# Designing a minibinder against a glycolipid transfer protein domain

The target is a glycolipid transfer protein domain-containing protein from the fungal family Atheliaceae. Its site is largely helical, with many hydrophobic side chains interspersed with polar and charged ones.

Target sequence: MFELLGSPIFGFVHGKIRRDVGFLREHMHAYPEKSSTLEGLIRSAVLKEEPQVLISLQKLIRGQFFTSSSLLKAMHDPHDELYTSFQRGYDEVMAPHHNIFVRTTVAMGLRAIPTRETFFERIADNGSLDGLHGALHKSLHALQIIVRRIQPLLDATGT

Starting binder, 65 residues in three helices: MDFTFFLLFIAAAKTPGAGKLFQEFFKKLQEFVDDGTYDGFLEVLFDYILKIPDFIKKKKKKKKK

In silico complex, binder last:
Amino acid sequence: MFELLGSPIFGFVHGKIRRDVGFLREHMHAYPEKSSTLEGLIRSAVLKEEPQVLISLQKLIRGQFFTSSSLLKAMHDPHDELYTSFQRGYDEVMAPHHNIFVRTTVAMGLRAIPTRETFFERIADNGSLDGLHGALHKSLHALQIIVRRIQPLLDATGT
Amino acid sequence: MDFTFFLLFIAAAKTPGAGKLFQEFFKKLQEFVDDGTYDGFLEVLFDYILKIPDFIKKKKKKKKK
Repeated sequence: MFELLGSPIFGFVHGKIRRDVGFLREHMHAYPEKSSTLEGLIRSAVLKEEPQVLISLQKLIRGQFFTSSSLLKAMHDPHDELYTSFQRGYDEVMAPHHNIFVRTTVAMGLRAIPTRETFFERIADNGSLDGLHGALHKSLHALQIIVRRIQPLLDATGT
Repeated sequence: MDFTFFLLFIAAAKTPGAGKLFQEFFKKLQEFVDDGTYDGFLEVLFDYILKIPDFIKKKKKKKKK
């Protein structure tokens, strides 16, 4: 996908991510004690009426939940191709928040996902595939714990 | 857009050597769960997310040499 679209799309994506991180860092810098926890940051952004902080946090958290959910599905259903697992994760986590144009673009992008074997070999990076599965499973569940703790608070803000 | 993170993840997954970035992030996540605290989670997440574009740029620069 990125290789076919060229450098301008990569620069656009990079700029968007830096902007979202910037909003969050600016708030955390301004209110360091309130922002010491994720829950505190959310409450602070609501009290200070800074919806862009909440929007940016939702984007980052939703992206992490999508990635971890899709990879866990791939590990739980080892006969599925990685594309199938990511499509299921997308339908569950992100699709409800996207219009038809975005959904169509994502569907095209999902075709760029590597094969299951290629992906896990790259993640292992000269390590054991057996050891990778254990470590990956634990780490993805850790991310799920964090996301599931925060998501209801974000949803309550209406973002 | 939350879609931008997905695009970045795919680009990283196709980049040789990106596995170390993923493994470093996963190790940090496990430390948060093991400790039972999540102080500093956002800065760990920011560091990971921002490293991906820089890593991809670095690999493109090496290929040109």

All structures and outcomes here come from computational prediction, and none has been tested experimentally. Each design makes substitutions in the binder and is compared with the current lead, initially the starting sequence.

## 1. Phe46Tyr

Problem: Binder Phe46, in the third helix, rests against target Val21, Leu24, Arg25 and Met28. What does Phe46Tyr do?

Solution: The design ranks worse and is set aside. It yields no reliable bound structure, so the tyrosine's contacts are unknown. A hydroxyl may be hard to accommodate on this mostly nonpolar patch.

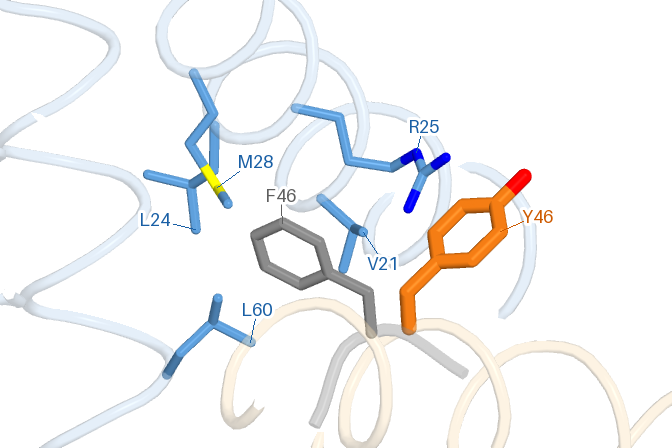
Phe46Tyr near target Val21, Leu24, Arg25 and Met28, with the old side chain gray, the new one orange and target residues blue. Here and below, any dashes link polar atoms that lie close in one sampled model; a bond that most other predictions lack is treated as absent in the text.

## 2. Phe9Tyr/Phe22Tyr

Problem: In the binder's first helix, Phe9 meets target Thr67, Leu71, Phe86 and Phe119, while Phe22 in the second meets target Ile123. How does Phe9Tyr/Phe22Tyr fare?

Solution: The predicted effect is negative, and the lead stands. The binder's placement is too uncertain to read contacts from. Burying a hydroxyl without a hydrogen-bond partner could be costly at either position.

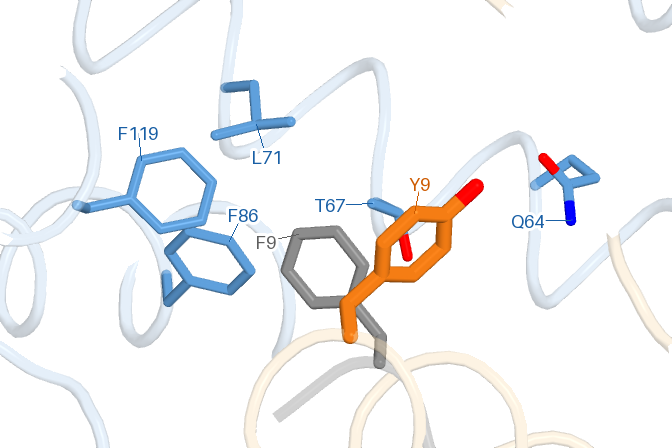
Phe9Tyr with target Thr67, Leu71, Phe86 and Phe119.

## 3. Phe5Tyr/Lys60Met

Problem: Binder Phe5, in the first helix, lies against target Gly63, and Lys60, late in the third, grazes target Ser7. What follows from Phe5Tyr/Lys60Met?

Solution: The modelled interaction gets much stronger, making this the current lead. Tyr5 contacts target Ile17, Lys59 and Leu60 and hydrogen-bonds to Asp20, while Met60 still only grazes Ser7. A hydroxyl with an acidic partner is a plausible explanation, though neither substitution is tried alone.

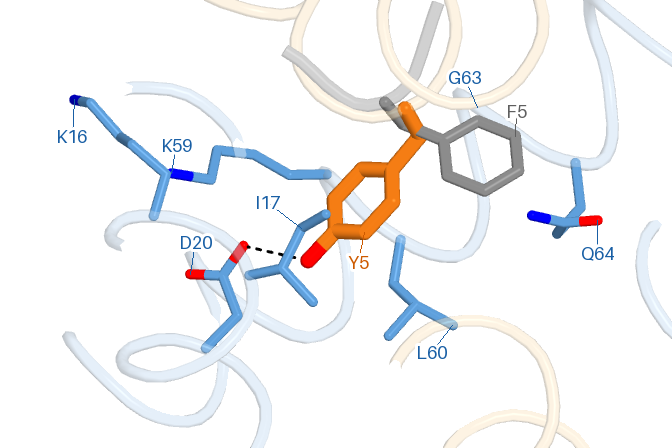
Phe5Tyr with target Ile17, Asp20, Lys59, Leu60 and Gly63.

## 4. Lys14Arg

Problem: Binder Lys14, in the first helix, touches target Phe2 and Pro114 and hydrogen-bonds to the backbone of Ala112, while its own backbone bonds to target Arg122. Does Lys14Arg matter?

Solution: The ranking is essentially unchanged, so the lead stays. Arg14 keeps the Ala112 bond and lies against Ala112 and Pro114, but loses Phe2 and Arg122. Either long, basic side chain seems able to serve here.

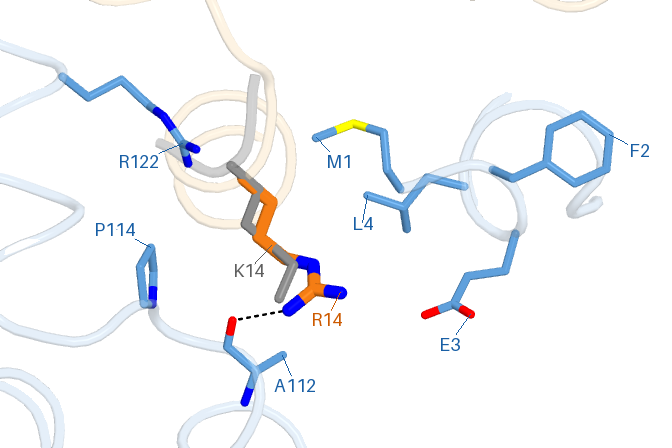
Lys14Arg with target Phe2, Ala112, Pro114 and Arg122.

## 5. Leu50Glu

Problem: Binder Leu50, in the third helix, sits against target Val21. What is the effect of Leu50Glu?

Solution: Predicted affinity decreases, and the substitution is dropped. Glu50 forms a salt bridge with target Arg25 but gives up Val21. The ion pair probably does not repay the lost hydrophobic contact.

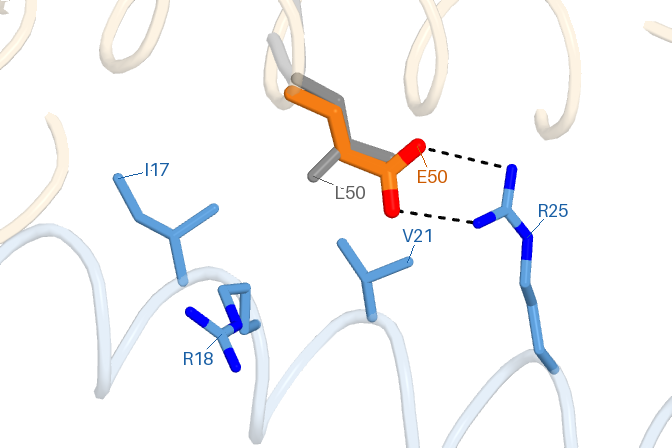
Leu50Glu with target Arg18, Val21 and Arg25.

## 6. Phe41Tyr/Leu45Phe/Ile49Val

Problem: Along the binder's third helix, Phe41 contacts target Leu38, Leu143 and Ile146, Leu45 contacts target Leu60 and Gln64, and Ile49 contacts target Ile17 and Val21. How does Phe41Tyr/Leu45Phe/Ile49Val compare?

Solution: It ranks lower than the lead and is not kept. Tyr41 loses target Leu38, the shorter Val49 loses Val21, and Phe45 finds no new partners. Poorer hydrophobic fit is a likely cause, but the individual contributions are unresolved.

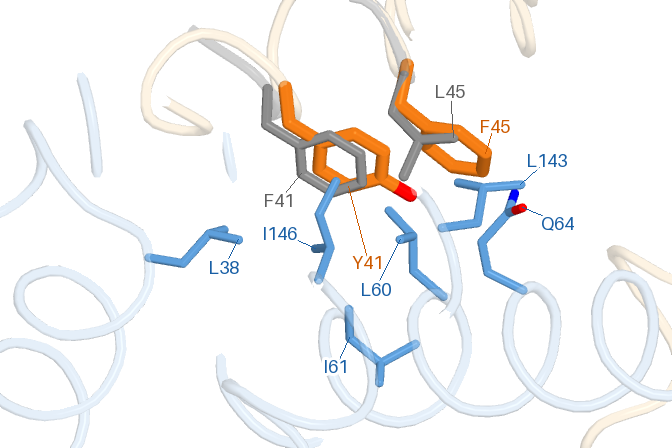
Phe41Tyr and Leu45Phe with target Leu38, Leu60, Gln64, Leu143 and Ile146.

## 7. Phe41Trp/Leu50Phe

Problem: Binder Phe41 nestles among target Leu38, Leu143 and Ile146, and binder Leu50 touches target Val21. What happens with the larger side chains of Phe41Trp/Leu50Phe?

Solution: The modelled interaction gets much weaker, and the lead is retained. Trp41 keeps the same neighbors, and Phe50 adds target Arg18 and Arg25. Elsewhere, binder Tyr5 loses its bond to target Asp20, and binder Phe3 and Phe6 lose contacts. The extra bulk may shift the binder enough to disturb its first helix.

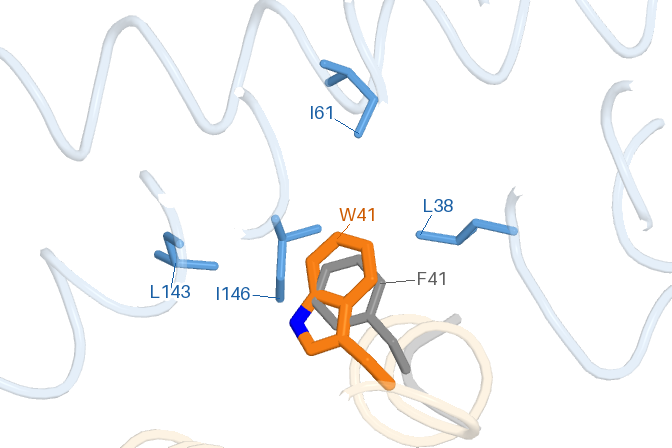
Phe41Trp with target Leu38, Ile61, Leu143 and Ile146.

## 8. Glu43Gln

Problem: Binder Glu43, in the third helix, forms a salt bridge with target Arg25. How does Glu43Gln rank?

Solution: It ranks worse, so glutamate stays. Gln43 loses the bridge and only brushes target Met28. Since the two side chains are similar in size, the negative charge is probably what counts.

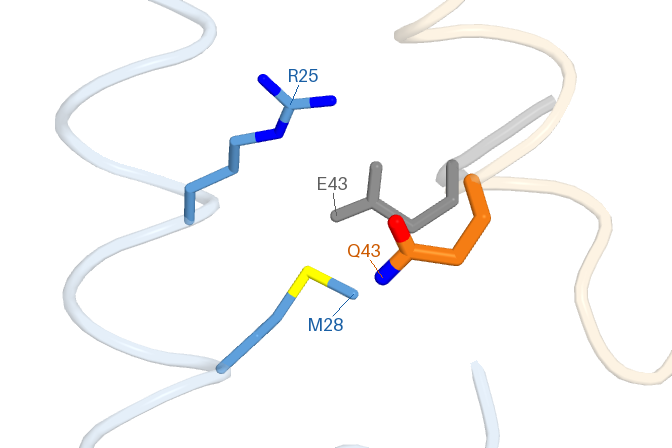
Glu43Gln with target Arg25 and Met28.

## 9. Leu8His/Phe41Tyr

Problem: Binder Leu8, in the first helix, touches target Ile17, while binder Phe41 meets target Leu38, Leu143 and Ile146. What does Leu8His/Phe41Tyr bring?

Solution: Predicted affinity decreases sharply, and both substitutions are discarded. His8 keeps Ile17, reaches target Phe10 and His14, and hydrogen-bonds to the latter. Tyr41 keeps its neighbors, but binder Ile49 loses target Ile17 and Val21. Added polarity at either position may unsettle the hydrophobic interface despite the new bond.

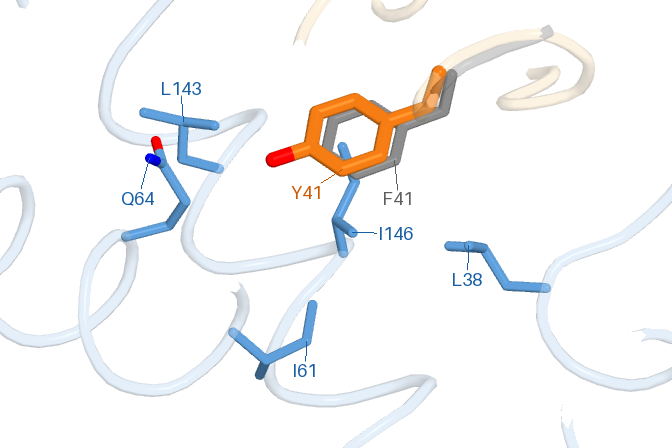
Phe41Tyr with target Leu38, Gln64, Leu143 and Ile146.

## 10. Lys14Arg/Phe26Met/Gln30Ile

Problem: Binder Lys14 contacts target Phe2, Ala112, Pro114 and Arg122. In the second helix, Phe26 meets target Leu136 and Ser139, and Gln30 skims target Lys138 and Ser139. How does Lys14Arg/Phe26Met/Gln30Ile fare?

Solution: Predicted affinity increases, and this becomes the current lead. Arg14 keeps the lysine's partners. Met26 stays against Leu136 and Ser139, though its backbone bond to Ser139 is gone, and Ile30 settles onto target Ala135, Lys138 and Ser139. Lys14Arg alone makes little difference, so closer nonpolar contact along the second helix is the likelier explanation, with positions 26 and 30 unseparated.

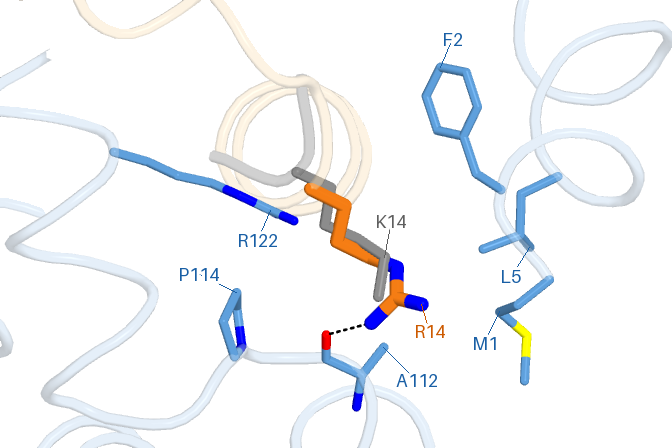
Lys14Arg with target Phe2, Ala112, Pro114 and Arg122.

## 11. Lys63Glu

Problem: Binder Lys63, near the C-terminus, has no lasting contact with the target. What does the charge reversal Lys63Glu do?

Solution: The predicted effect is neutral, and the lead is unchanged. Glu63 finds no stable partner either, which suggests this position lies outside the interface.

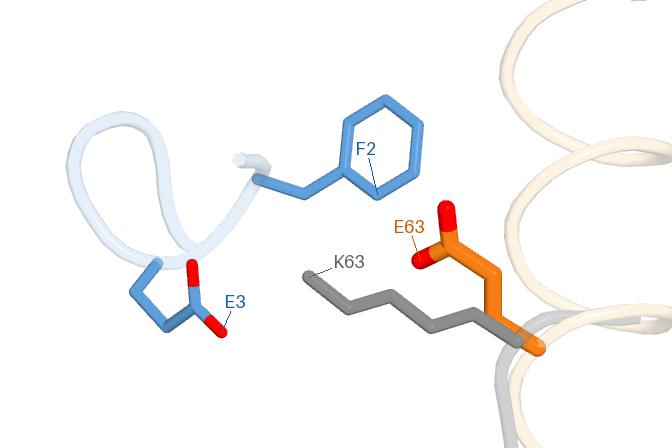
Lys63Glu with target Phe2 and Glu3.

## 12. Phe41Leu/Leu45Tyr/Met60Glu

Problem: In the current lead, Phe41 contacts target Leu143 and Ile146, Leu45 contacts target Leu60 and Gln64, and Met60 contacts target Gly6. What comes of Phe41Leu/Leu45Tyr/Met60Glu?

Solution: The design ranks far lower and goes no further. Leu41 loses Leu143, Tyr45 keeps its neighbors and hydrogen-bonds to Gln64, and Glu60 just skims target Leu5 and Gly6. Binder Asp2 also loses its salt bridge to target Lys59. These losses may outweigh the new bond, but no single substitution can be blamed.

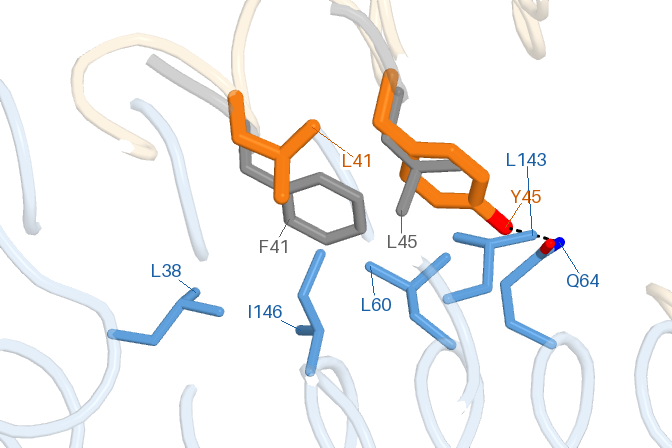
Leu45Tyr and Phe41Leu with target Leu60, Gln64, Leu143 and Ile146.

## 13. Phe25Tyr

Problem: Binder Phe25, in the second helix, leans on target Leu143. What is the effect of Phe25Tyr?

Solution: The design ranks higher and takes over as the current lead. Tyr25 trades Leu143 for a hydrogen bond to target Gln64. Binder Leu42 and Phe46 gain target Leu57 and Leu60 respectively, and the backbone of binder Gly36 bonds to target Arg149. The hydroxyl probably helps because a polar partner lies within reach.

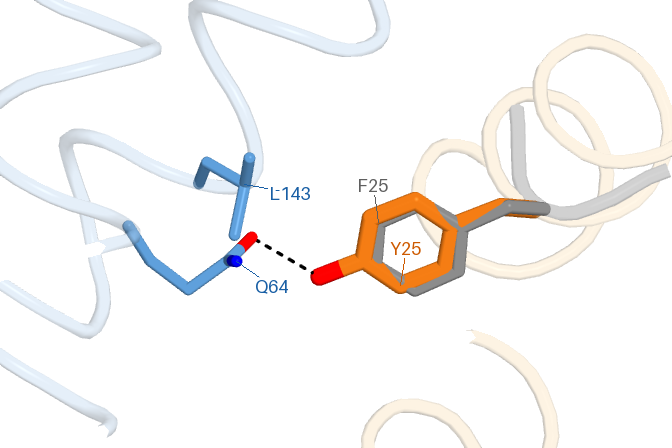
Phe25Tyr with target Gln64 and Leu143.

## 14. Tyr38Leu

Problem: Binder Tyr38, in the loop before the third helix, lies against target Ala142, Ile145 and Ile146 and hydrogen-bonds to the Ala142 backbone. How does Tyr38Leu compare?

Solution: The modelled interaction gets weaker, so tyrosine remains. Leu38 touches target Leu38, Ile146, Arg149 and Ile150 but cannot make the side-chain hydrogen bond. That bond may help anchor the loop.

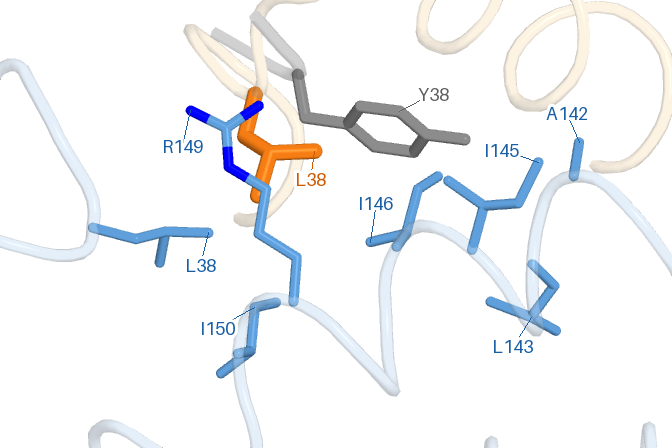
Tyr38Leu with target Leu38, Ala142, Ile145, Ile146, Arg149 and Ile150.

## 15. Thr4Val/Asp34Glu/Pro53Leu

Problem: Binder Thr4, in the first helix, touches target Ile17. Asp34, in the second, has no consistent partner, and Pro53, in the third, meets target Phe10 and His14. What does Thr4Val/Asp34Glu/Pro53Leu do?

Solution: The predicted effect is negative, and none is adopted. Val4 adds target Phe12, Val13 and Lys16, Leu53 adds Ile17, and Glu34 stays unengaged. Binder Asp2 exchanges its salt bridges to target Lys16 and Lys59 for bonds to Arg62 and His98, and binder Arg14 loses its backbone bond to target Arg122. This rearrangement may offset the added contacts.

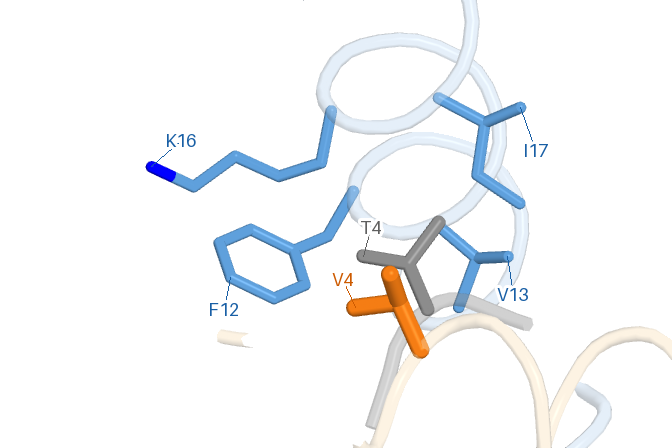
Thr4Val with target Phe12, Val13, Lys16 and Ile17.

## 16. Thr4Val/Glu43Gln/Leu50Glu

Problem: Binder Thr4 touches target Ile17, Glu43 pairs with target Arg25, and Leu50 rests on target Arg18 and Val21. How does Thr4Val/Glu43Gln/Leu50Glu rank?

Solution: It ranks worse, leaving the lead in place. Glu50 takes over the Arg25 salt bridge from position 43 but loses the leucine's contacts. Val4 moves onto target Phe12, Val13 and Lys16, and binder Asp2 switches partners as before. Glu43Gln and Leu50Glu are each unfavorable alone, so relocating the charge apparently offers no rescue. The valine's own effect remains unknown.

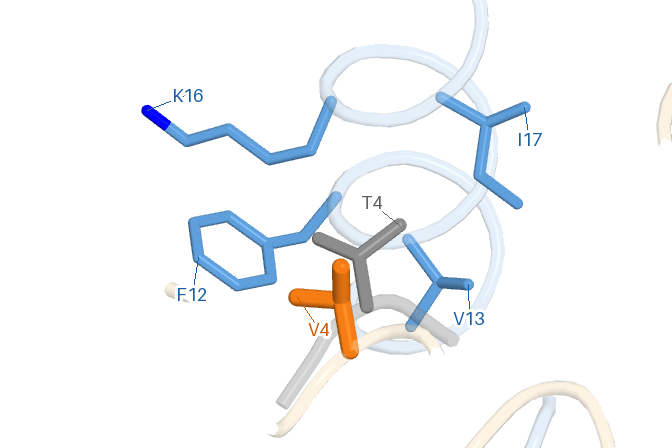
Thr4Val with target Phe12, Val13, Lys16 and Ile17.

## The best design and what the predictions favor

The best design is design 13, carrying Phe5Tyr/Lys14Arg/Phe25Tyr/Phe26Met/Gln30Ile/Lys60Met. It ranks far better than the starting binder, and its interface is predicted with confidence.

Final sequence: MDFTYFLLFIAAARTPGAGKLFQEYMKKLIEFVDDGTYDGFLEVLFDYILKIPDFIKKKMKKKKK

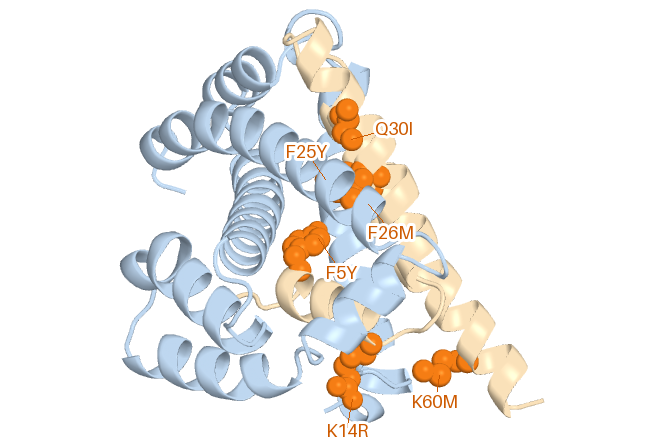
The whole final complex, with the target pale blue, the binder pale orange and side chains that differ from the start as orange spheres.

The predictions favor a broad hydrophobic interface. Binder Phe46 covers the target patch around Val21, Leu24 and Met28, with Ile49 and Leu50 also meeting Val21. Binder Phe9 sits against target Phe86 and Phe119, and binder Phe41 against target Leu143 and Ile146. Every design replacing Phe41 ranks lower, although each also carries other substitutions. Nonpolar Met26 and Ile30 appear, as a pair, to suit the target helix from Ala135 to Ser139.

Polar groups are favored at particular places: binder Tyr25 at target Gln64, Tyr38 at the target Ala142 backbone, Glu43 at target Arg25 and, probably, Tyr5 at target Asp20. Binder position 14 accepts lysine or arginine, and position 63 tolerates either charge.

The predictions argue against a hydroxyl at binder position 46, an acid at 50 and loss of the charge at 43. Combined substitutions also suggest caution with polarity at 8, 9 and 22 and extra bulk along the third helix. A new hydrogen bond or added contact is most promising when it leaves the rest of the interface well seated.